Designing a minibinder against ribosomal protein uL16

The target is uL16, a protein of the large ribosomal subunit of Bacteroides fragilis.

Target sequence: MLQPKKTKFRRQQKGRAKGNAQRGNQLAFGSFGIKALETKWITGRQIEAARIAVTRYMQRQGQIWIRIFPDKPITRKPADVRMGKGKGSPEGFVAPVTPGRIIIEAEGVSYEIAKEALRLAAQKLPITTKFVVRRDYDIQNQNA

Starting binder, 86 residues: PSDEELEEIAKAKIAIASGISMGAHKLVVYYRRKLEEAEEAEEEDEELEELYREIIEALENIYNAASNIKGRAELDLEDAQARLRQ

Computed backbone of the complex, before any changes:
């Protein structure tokens, strides 16, 4: 016998990230990654620059995952872009990050390659980051 | 394939991957807004919220796949162009 109707509870405050990066603070895809150490907005351009840096260093090896997505729109008409021609890429988007948030993950390369590639990516970001390794990483530290 | 053909193939891959990532980006923004609206609704619909989360996850996966394809194609383009200049 089914309930006659689904009773909804008052929605729990989902996504209340009060300086706590509960979601996305652990590696989910790769063995390596970089994690934010401060709170900031990261622009889509900064994310793209970081992606390019990792890809160039890793060449055609491995793959990466961008774990932050710039989904918060900003209209920096009066602050940043002149012209007011409100254009194209709708004003830009940013990804808000907090300490502990994983930003980029990598897999398919050696520890040394991943560490350097992600360091180069971190240089494109406006925040301090920390290189992290998956907790059970110990058998893949041999390079091919 | 000739270096000219390799250049054209790489350009096509970059164009397609860029379009896919741009489309995925727009759809993520749209569905994240819909999810937020559903979460703020007085009568919560957990099935709808979960559906939106699944769609967002799939779109983010598409975005990352396109990004990786684009990156490899960018390297291929550079290689072909360098050979054509020799």
């Amino acid at each position: 016998m089914l309930q006659p109707k689904k009773t909804k509870f008052r929605r729990q405050q989902k996504g209340r990230a009060k300086g706590n990066a509960q979601r996305g603070n652990q590696l989910a895809f790769g063995s390596f990654g970089i994690k934010a150490l401060e709170t900031k907005w990261i622009t889509g351009r900064q994310i793209e620059a970081a992606r390019i840096a990792v890809t160039r260093y890793m060449q055609r090896q491995g793959q990466i995952w961008i774990r932050i997505f710039p989904d918060k729109p900003i209209t920096r008409k009066p602050a940043d872009v002149r012209m007011g021609k409100g254009k194209g890429s709708p004003e830009g988007f940013v990804a808000p990050v907090t300490p502990g948030r994983i930003i980029i993950e990598a897999e398919g390369v050696s520890y040394e390659i991943a560490k350097e590639a992600l360091r180069l990516a971190a240089q494109k970001l406006p925040i301090t980051t920390k290189f992290v390794v998956r907790r059970d990483y110990d058998i893949q530290n041999q390079n091919a | 394939p000739s270096d000219e053909e390799l250049e054209e193939i790489a350009k096509a891959k970059i164009a397609i991957a860029s379009g896919i990532s741009m489309g995925a980006h727009k759809l993520v923004v749209y569905y994240r807004r819909k999810l937020e609206e559903a979460e703020e609704a007085e009568e919560e619909d957990e099935e709808l919220e979960e559906l939106y989360r699944e769609i967002i996850e799939a779109l983010e996966n598409i975005y990352n796949a396109a990004s990786n394809i684009k990156g490899r194609a960018e390297l291929d383009l550079e290689d072909a162009q360098a050979r054509l200049r020799q």

The site on the target combines aromatic residues (Trp65, Phe69, Phe93), exposed strand backbone, acidic Asp71 and a basic stretch containing Arg51, Arg56 and Arg60. The binder meets it with two helices joined by a loop.

Each round mutates the current lead, the best binder so far. All structures and outcomes here come from computation, not experiment.

1. Where does mutating histidine 25 to tryptophan, valine 29 to isoleucine and serine 67 to methionine leave the binder? Prediction: Slightly ahead of the start, making this the current lead. Trp25 keeps histidine's contacts with target Phe69 and Pro70, reaches Pro90 and Phe93, and hydrogen bonds to Pro70's backbone. Met67 rests against target Arg51, which serine only grazes, while Ile29 keeps target Asp71 but loses Phe93. The larger side chains probably cover more surface.

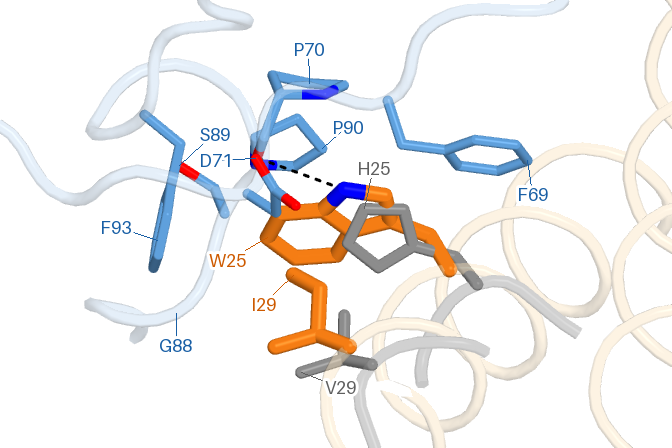
Histidine 25 to tryptophan and valine 29 to isoleucine near target Phe69, Pro70 and Phe93, with old side chains gray, new ones orange and target residues blue. Throughout, dashed lines are the polar contacts of just the one model drawn; the text follows the consensus of the predictions, so the two can differ.

2. With glutamates 42 and 44 to aspartate and tyrosine 63 to methionine, is binding tighter? Prediction: Yes, and this becomes the lead. Neither loop position holds the target before or after. On the second helix, Met63 replaces tyrosine against target Phe69, and Met67 gains target Ile66. Flexible methionine may fit better, though its effect is not isolated.

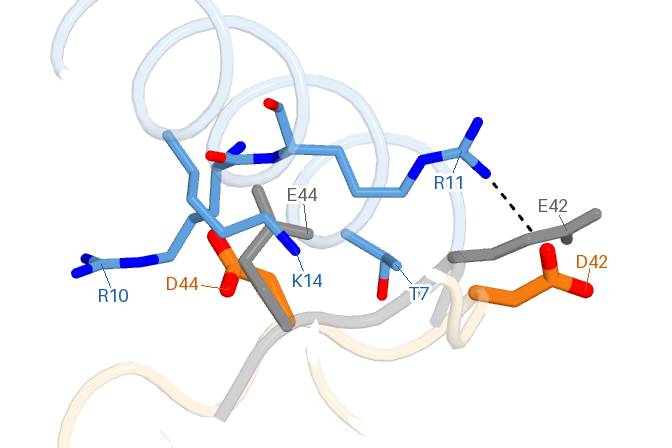
Glutamates 42 and 44 to aspartate, with target Arg10 and Arg11 and the old binder overlaid on the new pose.

3. What happens to binding with isoleucine 29 to valine and aspartate 44 to glutamate? Prediction: It likely stays put, as does the lead. In this comparison, both side chains at 29 touch target Asp71 and Phe93. The binder shifts and Glu44 forms a salt bridge with target Arg11, without net benefit.

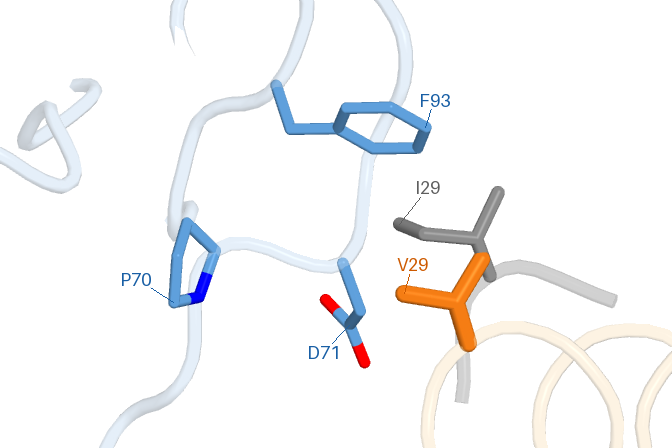
Isoleucine 29 to valine, with target Asp71 and Phe93.

4. Where do glutamates 8 and 60 to lysine and alanine 73 to valine place the design? Prediction: Level with the lead, which stays. Positions 8 and 73 remain off the interface. Position 60 lies against target Phe69 with either charge, suggesting that its carbon chain supplies the contact.

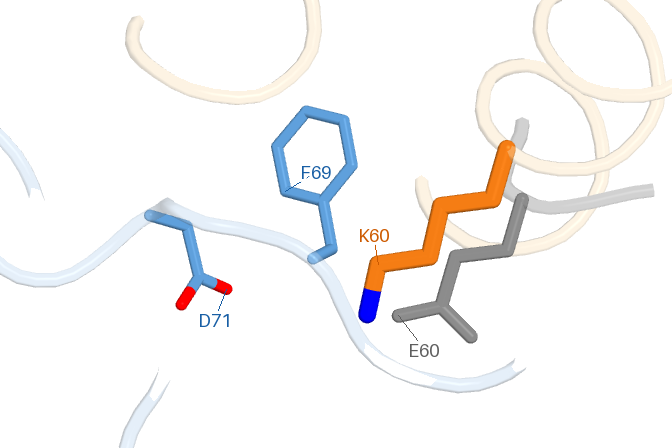
Glutamate 60 to lysine, with target Phe69 and Asp71.

5. Do glutamate 60 to phenylalanine and glutamate 78 to tyrosine tighten binding? Prediction: No, it is essentially unchanged, and neither is kept. Phe60 still meets target Phe69, while Tyr78 gives up a salt bridge to target Arg56. New hydrogen bonds from binder Glu39 and Glu40 may compensate.

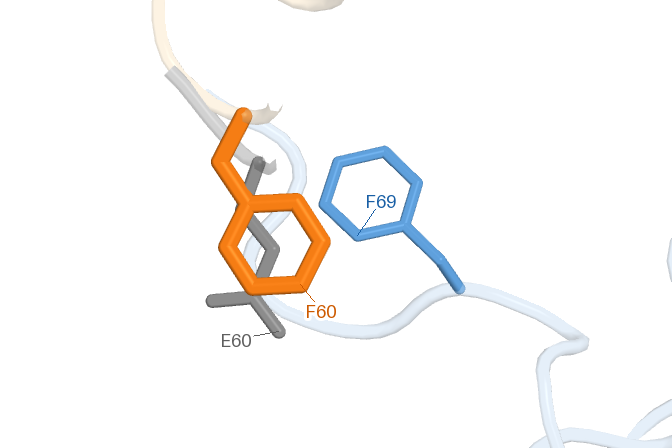
Glutamate 60 to phenylalanine, with target Phe69.

6. How does binding respond to aspartate 44 to leucine, methionine 63 to leucine and asparagine 64 to isoleucine? Prediction: It likely drops sharply, so the lead stands. Leu44 only brushes target Arg11, and Leu63 retains target Phe69. Ile64 contacts the target's Phe29, Trp65 and Phe69, but lacks asparagine's hydrogen bond to the Ile66 backbone. Losing that bond is a plausible cause, although binder Lys70 also loses its salt bridge to target Glu48.

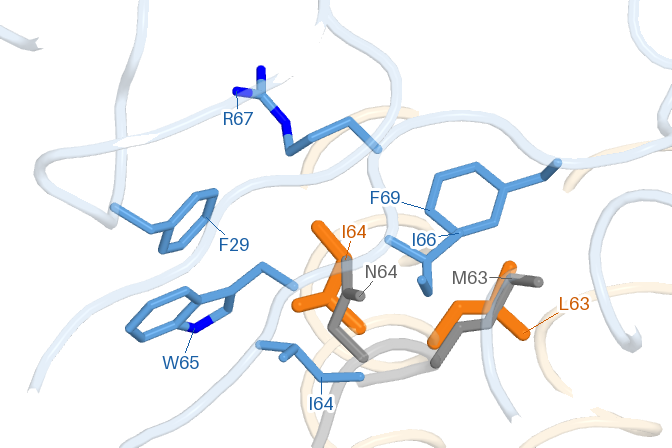
Asparagine 64 to isoleucine and methionine 63 to leucine, with target Trp65, Ile66 and Phe69.

7. Where does the variant with lysine 70 to tryptophan and glycine 71 to glutamine stand? Prediction: Far behind, and it is discarded. In the lead, Lys70 pairs with target Glu48, and Gly71 skims target Arg51 and Thr55. The variant cannot be placed reliably, so lost charge pairing and crowding are only guesses.

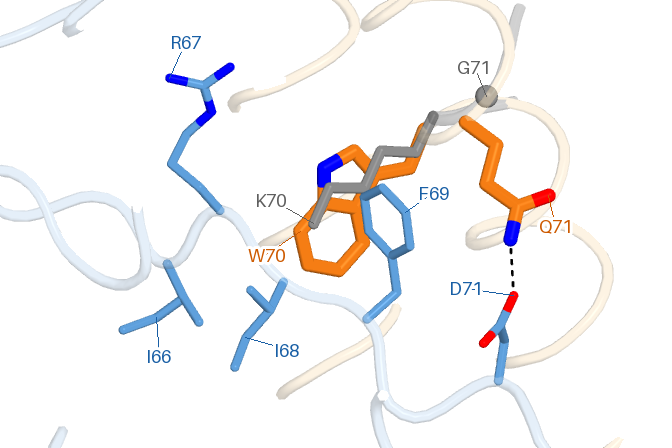
Lysine 70 to tryptophan and glycine 71 to glutamine, with target Arg67 and Phe69 and the old binder overlaid on the new pose.

8. Is binding tighter with aspartate 42 to asparagine, asparagine 68 to valine and leucine 75 to glutamate? Prediction: No, it is far weaker, and the lead stays. Asp42 has no stable partner, but Asn68 hydrogen bonds to target Ile64's backbone and Leu75 nestles against target Thr55, Gln59 and Arg60. Losing either could matter, though the variant's placement is too uncertain to tell.

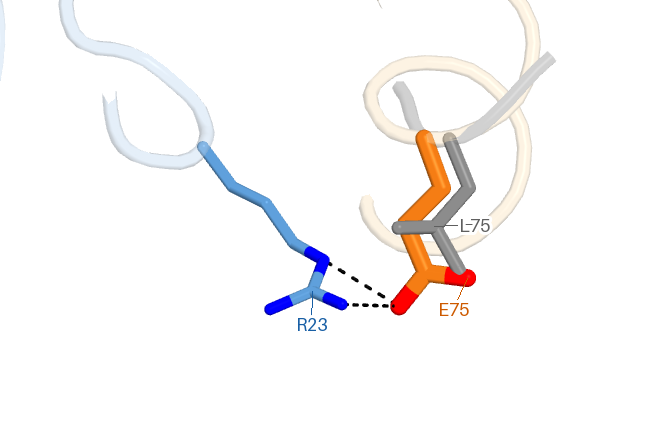
Leucine 75 to glutamate, with target Arg23 and the old binder overlaid on the new pose.

9. What do aspartate 42 to glutamate and glutamate 46 to aspartate do to binding? Prediction: It likely holds steady, and neither is kept. Both positions gain partners as the binder shifts: Glu42 touches target Arg11, and Asp46 forms a salt bridge with target Arg10. Extra contacts need not mean a better design.

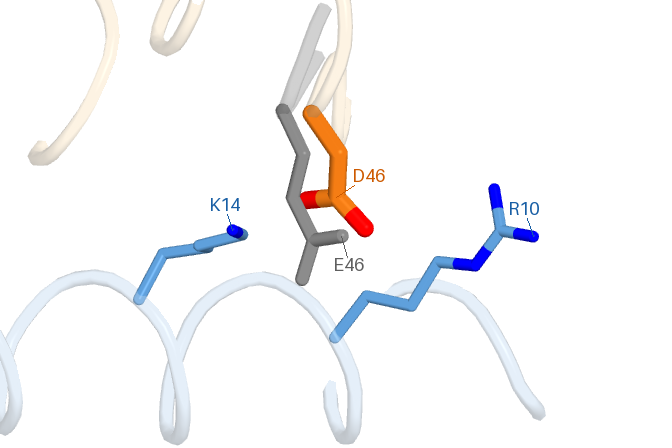
Glutamate 46 to aspartate, with target Arg10 and Lys14.

10. How does the variant with glycine 23 to aspartate and arginine 32 to lysine compare? Prediction: Slightly ahead, and it takes the lead. On the first helix, Lys32 preserves the salt bridge to target Asp71 while its packing moves from that residue to target Phe69. Position 23 stays unengaged, although replacing glycine may steady the helix.

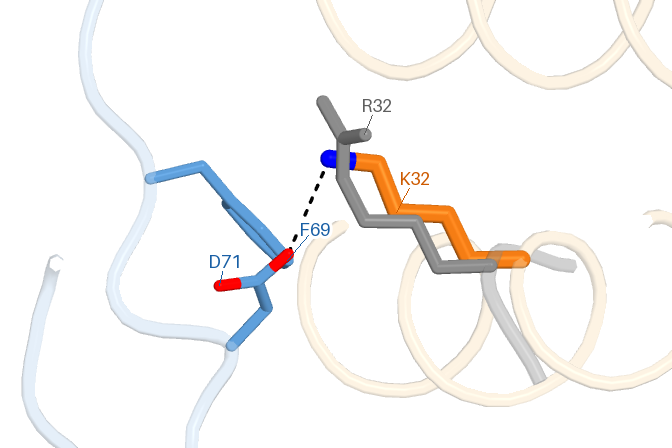
Arginine 32 to lysine, with target Phe69 and Asp71.

11. Does the binder hold more tightly with methionine 22 to aspartate, alanine 38 to valine and leucine 48 to glutamate? Prediction: No, about equally, so the lead remains. Asp22 loses methionine's contact with target Pro90, and the other two positions stay unengaged. That contact may be minor, or offset by new ones around the binder's loop.

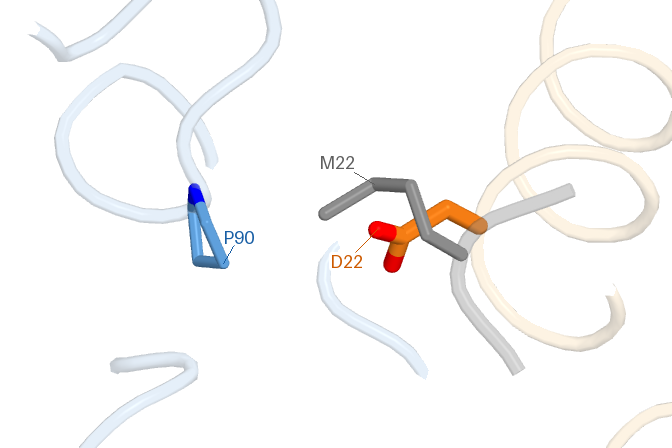
Methionine 22 to aspartate, with target Pro90.

12. What happens with glutamate 43 to glutamine and arginine 72 to tyrosine? Prediction: Binding likely stays put, and neither is adopted. Gln43 just reaches target Arg10. Tyr72 keeps arginine's contacts with target Arg60, removes the like-charge pairing and adds a hydrogen bond to target Gly62's backbone. The contacts do not explain the lack of gain.

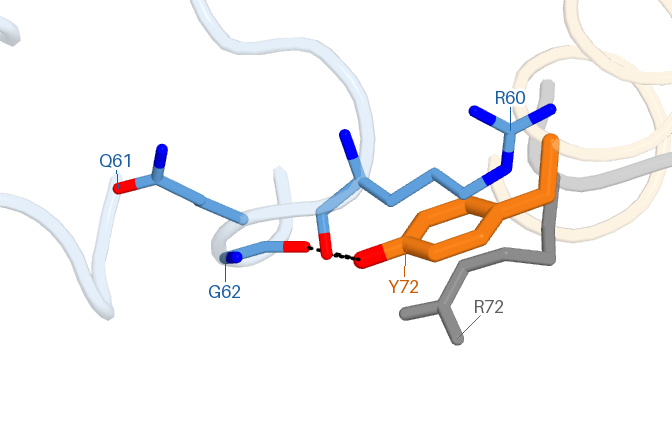
Arginine 72 to tyrosine, with target Arg60 and Gly62.

13. Where do methionine 22 to valine, glutamate 39 to glutamine and asparagine 64 to valine put the design? Prediction: Far behind the lead, which stays. Val22 loses target Pro90 and Gln39 loses target Lys14. Val64 touches the target's Trp65 and Phe69, but its side chain cannot hydrogen bond to Ile66. As in round 6, that missing bond is a likely contributor.

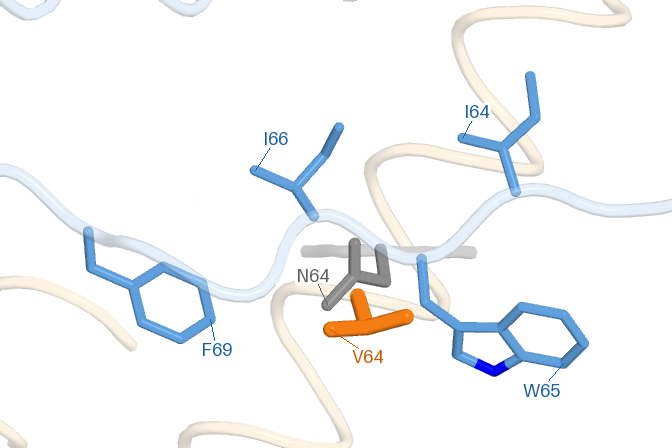
Asparagine 64 to valine, with target Trp65, Ile66 and Phe69.

14. Do isoleucine 29 to lysine and glutamate 43 to tyrosine strengthen binding? Prediction: No, they weaken it and are dropped. Lys29 keeps target Asp71 and Phe93 as neighbors without forming a salt bridge, while Tyr43 newly reaches target Leu2 and Lys8. An unpaired charge in a partly nonpolar patch may be costly, but the binder also shifts.

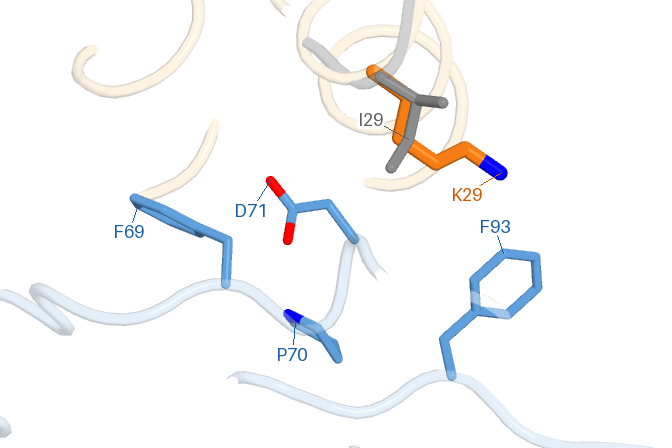
Isoleucine 29 to lysine, with target Asp71 and Phe93.

15. What becomes of binding with aspartate 23 to asparagine, lysine 32 to arginine and arginine 72 to lysine? Prediction: It likely dips slightly, so the lead holds. Position 23 remains unengaged, and Arg32 keeps the salt bridge to target Asp71 but leaves target Phe69. At 72, the hydrogen bond moves from target Arg60's backbone to Gly62's. No single cause stands out.

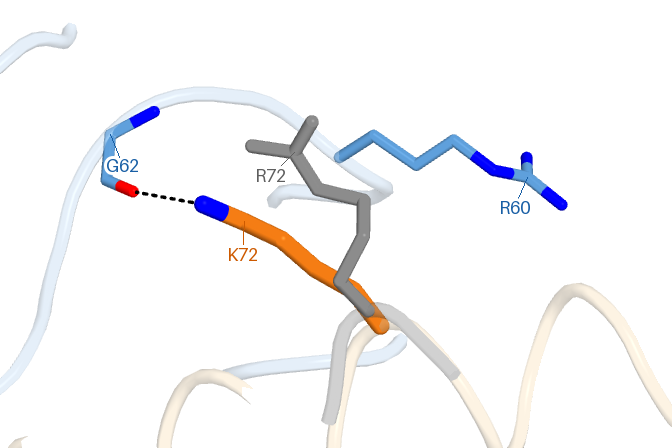
Arginine 72 to lysine, with target Arg60 and Gly62.

16. Where does the design stand with glutamate 43 to glutamine, aspartate 45 to arginine and asparagine 64 to leucine? Prediction: Far behind, and it is set aside. The loop positions hardly engage either way. Leu64 meets target Phe29 and Trp65 but forfeits the hydrogen bond to Ile66, and binder Trp25 loses its bond to target Pro70. This suggests that Asn64 helps align the whole binder.

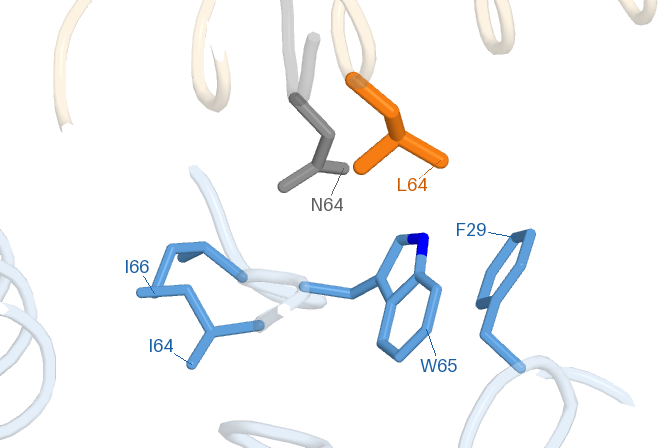
Asparagine 64 to leucine, with target Phe29, Trp65 and Ile66.

17. Is binding tighter with isoleucine 29 to methionine and aspartate 42 to glutamine? Prediction: No, it is much the same, and the lead stays. Met29 adds target Phe69 to isoleucine's contacts, and Gln42 newly reaches target Lys6, Thr7 and Arg11. Position 29 seems to accept several nonpolar shapes.

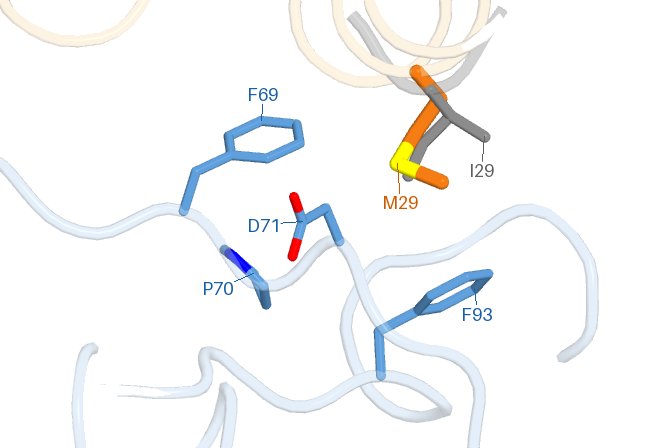
Isoleucine 29 to methionine, with target Phe69, Asp71 and Phe93.

18. What happens to binding with valine 28 to phenylalanine and arginine 53 to glutamate? Prediction: It likely goes up, giving a new lead. Phe28 keeps target Phe69 and extends to target Asp71, while binder Met67 also gains Phe69. Glu53 has no stable partner, but the mutation removes a positive charge near target Arg23. Fuller packing and less repulsion may both help.

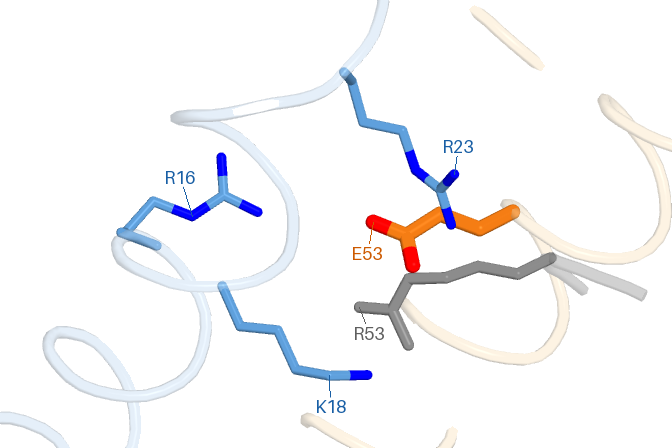
Arginine 53 to glutamate, with target Arg16, Lys18 and Arg23.

The best design carries the mutations from rounds 1, 2, 10 and 18. It is predicted to bind far better than the start, with a confidently modelled interface.

Final sequence: PSDEELEEIAKAKIAIASGISMDAWKLFIYYKRKLEEAEEADEDDEELEELYEEIIEALENIMNAAMNIKGRAELDLEDAQARLRQ

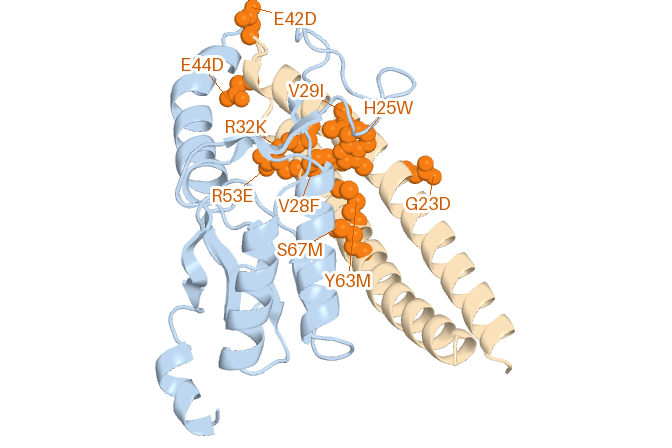
The final complex, with the target pale blue, the binder pale orange and side chains that differ from the start as orange spheres.

The predictions favor generous nonpolar packing around target Phe69, Pro90 and Phe93: aromatics at binder positions 25 and 28, a nonpolar residue at 29, and methionines at 63 and 67. These arrive alongside other mutations, so individual credit is uncertain. The most consistent signal is to keep binder Asn64, whose amide bonds to the target's strand backbone. Binder Asn68, Lys70, Gly71 and Leu75 also look worth keeping, on weaker evidence.

The favored design pairs binder Lys32 with target Asp71, and sets acidic residues at 74, 76, 78 and 79 against the target's arginines, though 78 appears replaceable. Extra contacts from the binder's loop bring no clear predicted gain. The predictions argue against aliphatic side chains at binder position 64 and, more tentatively, against positive charge at 29 or 53.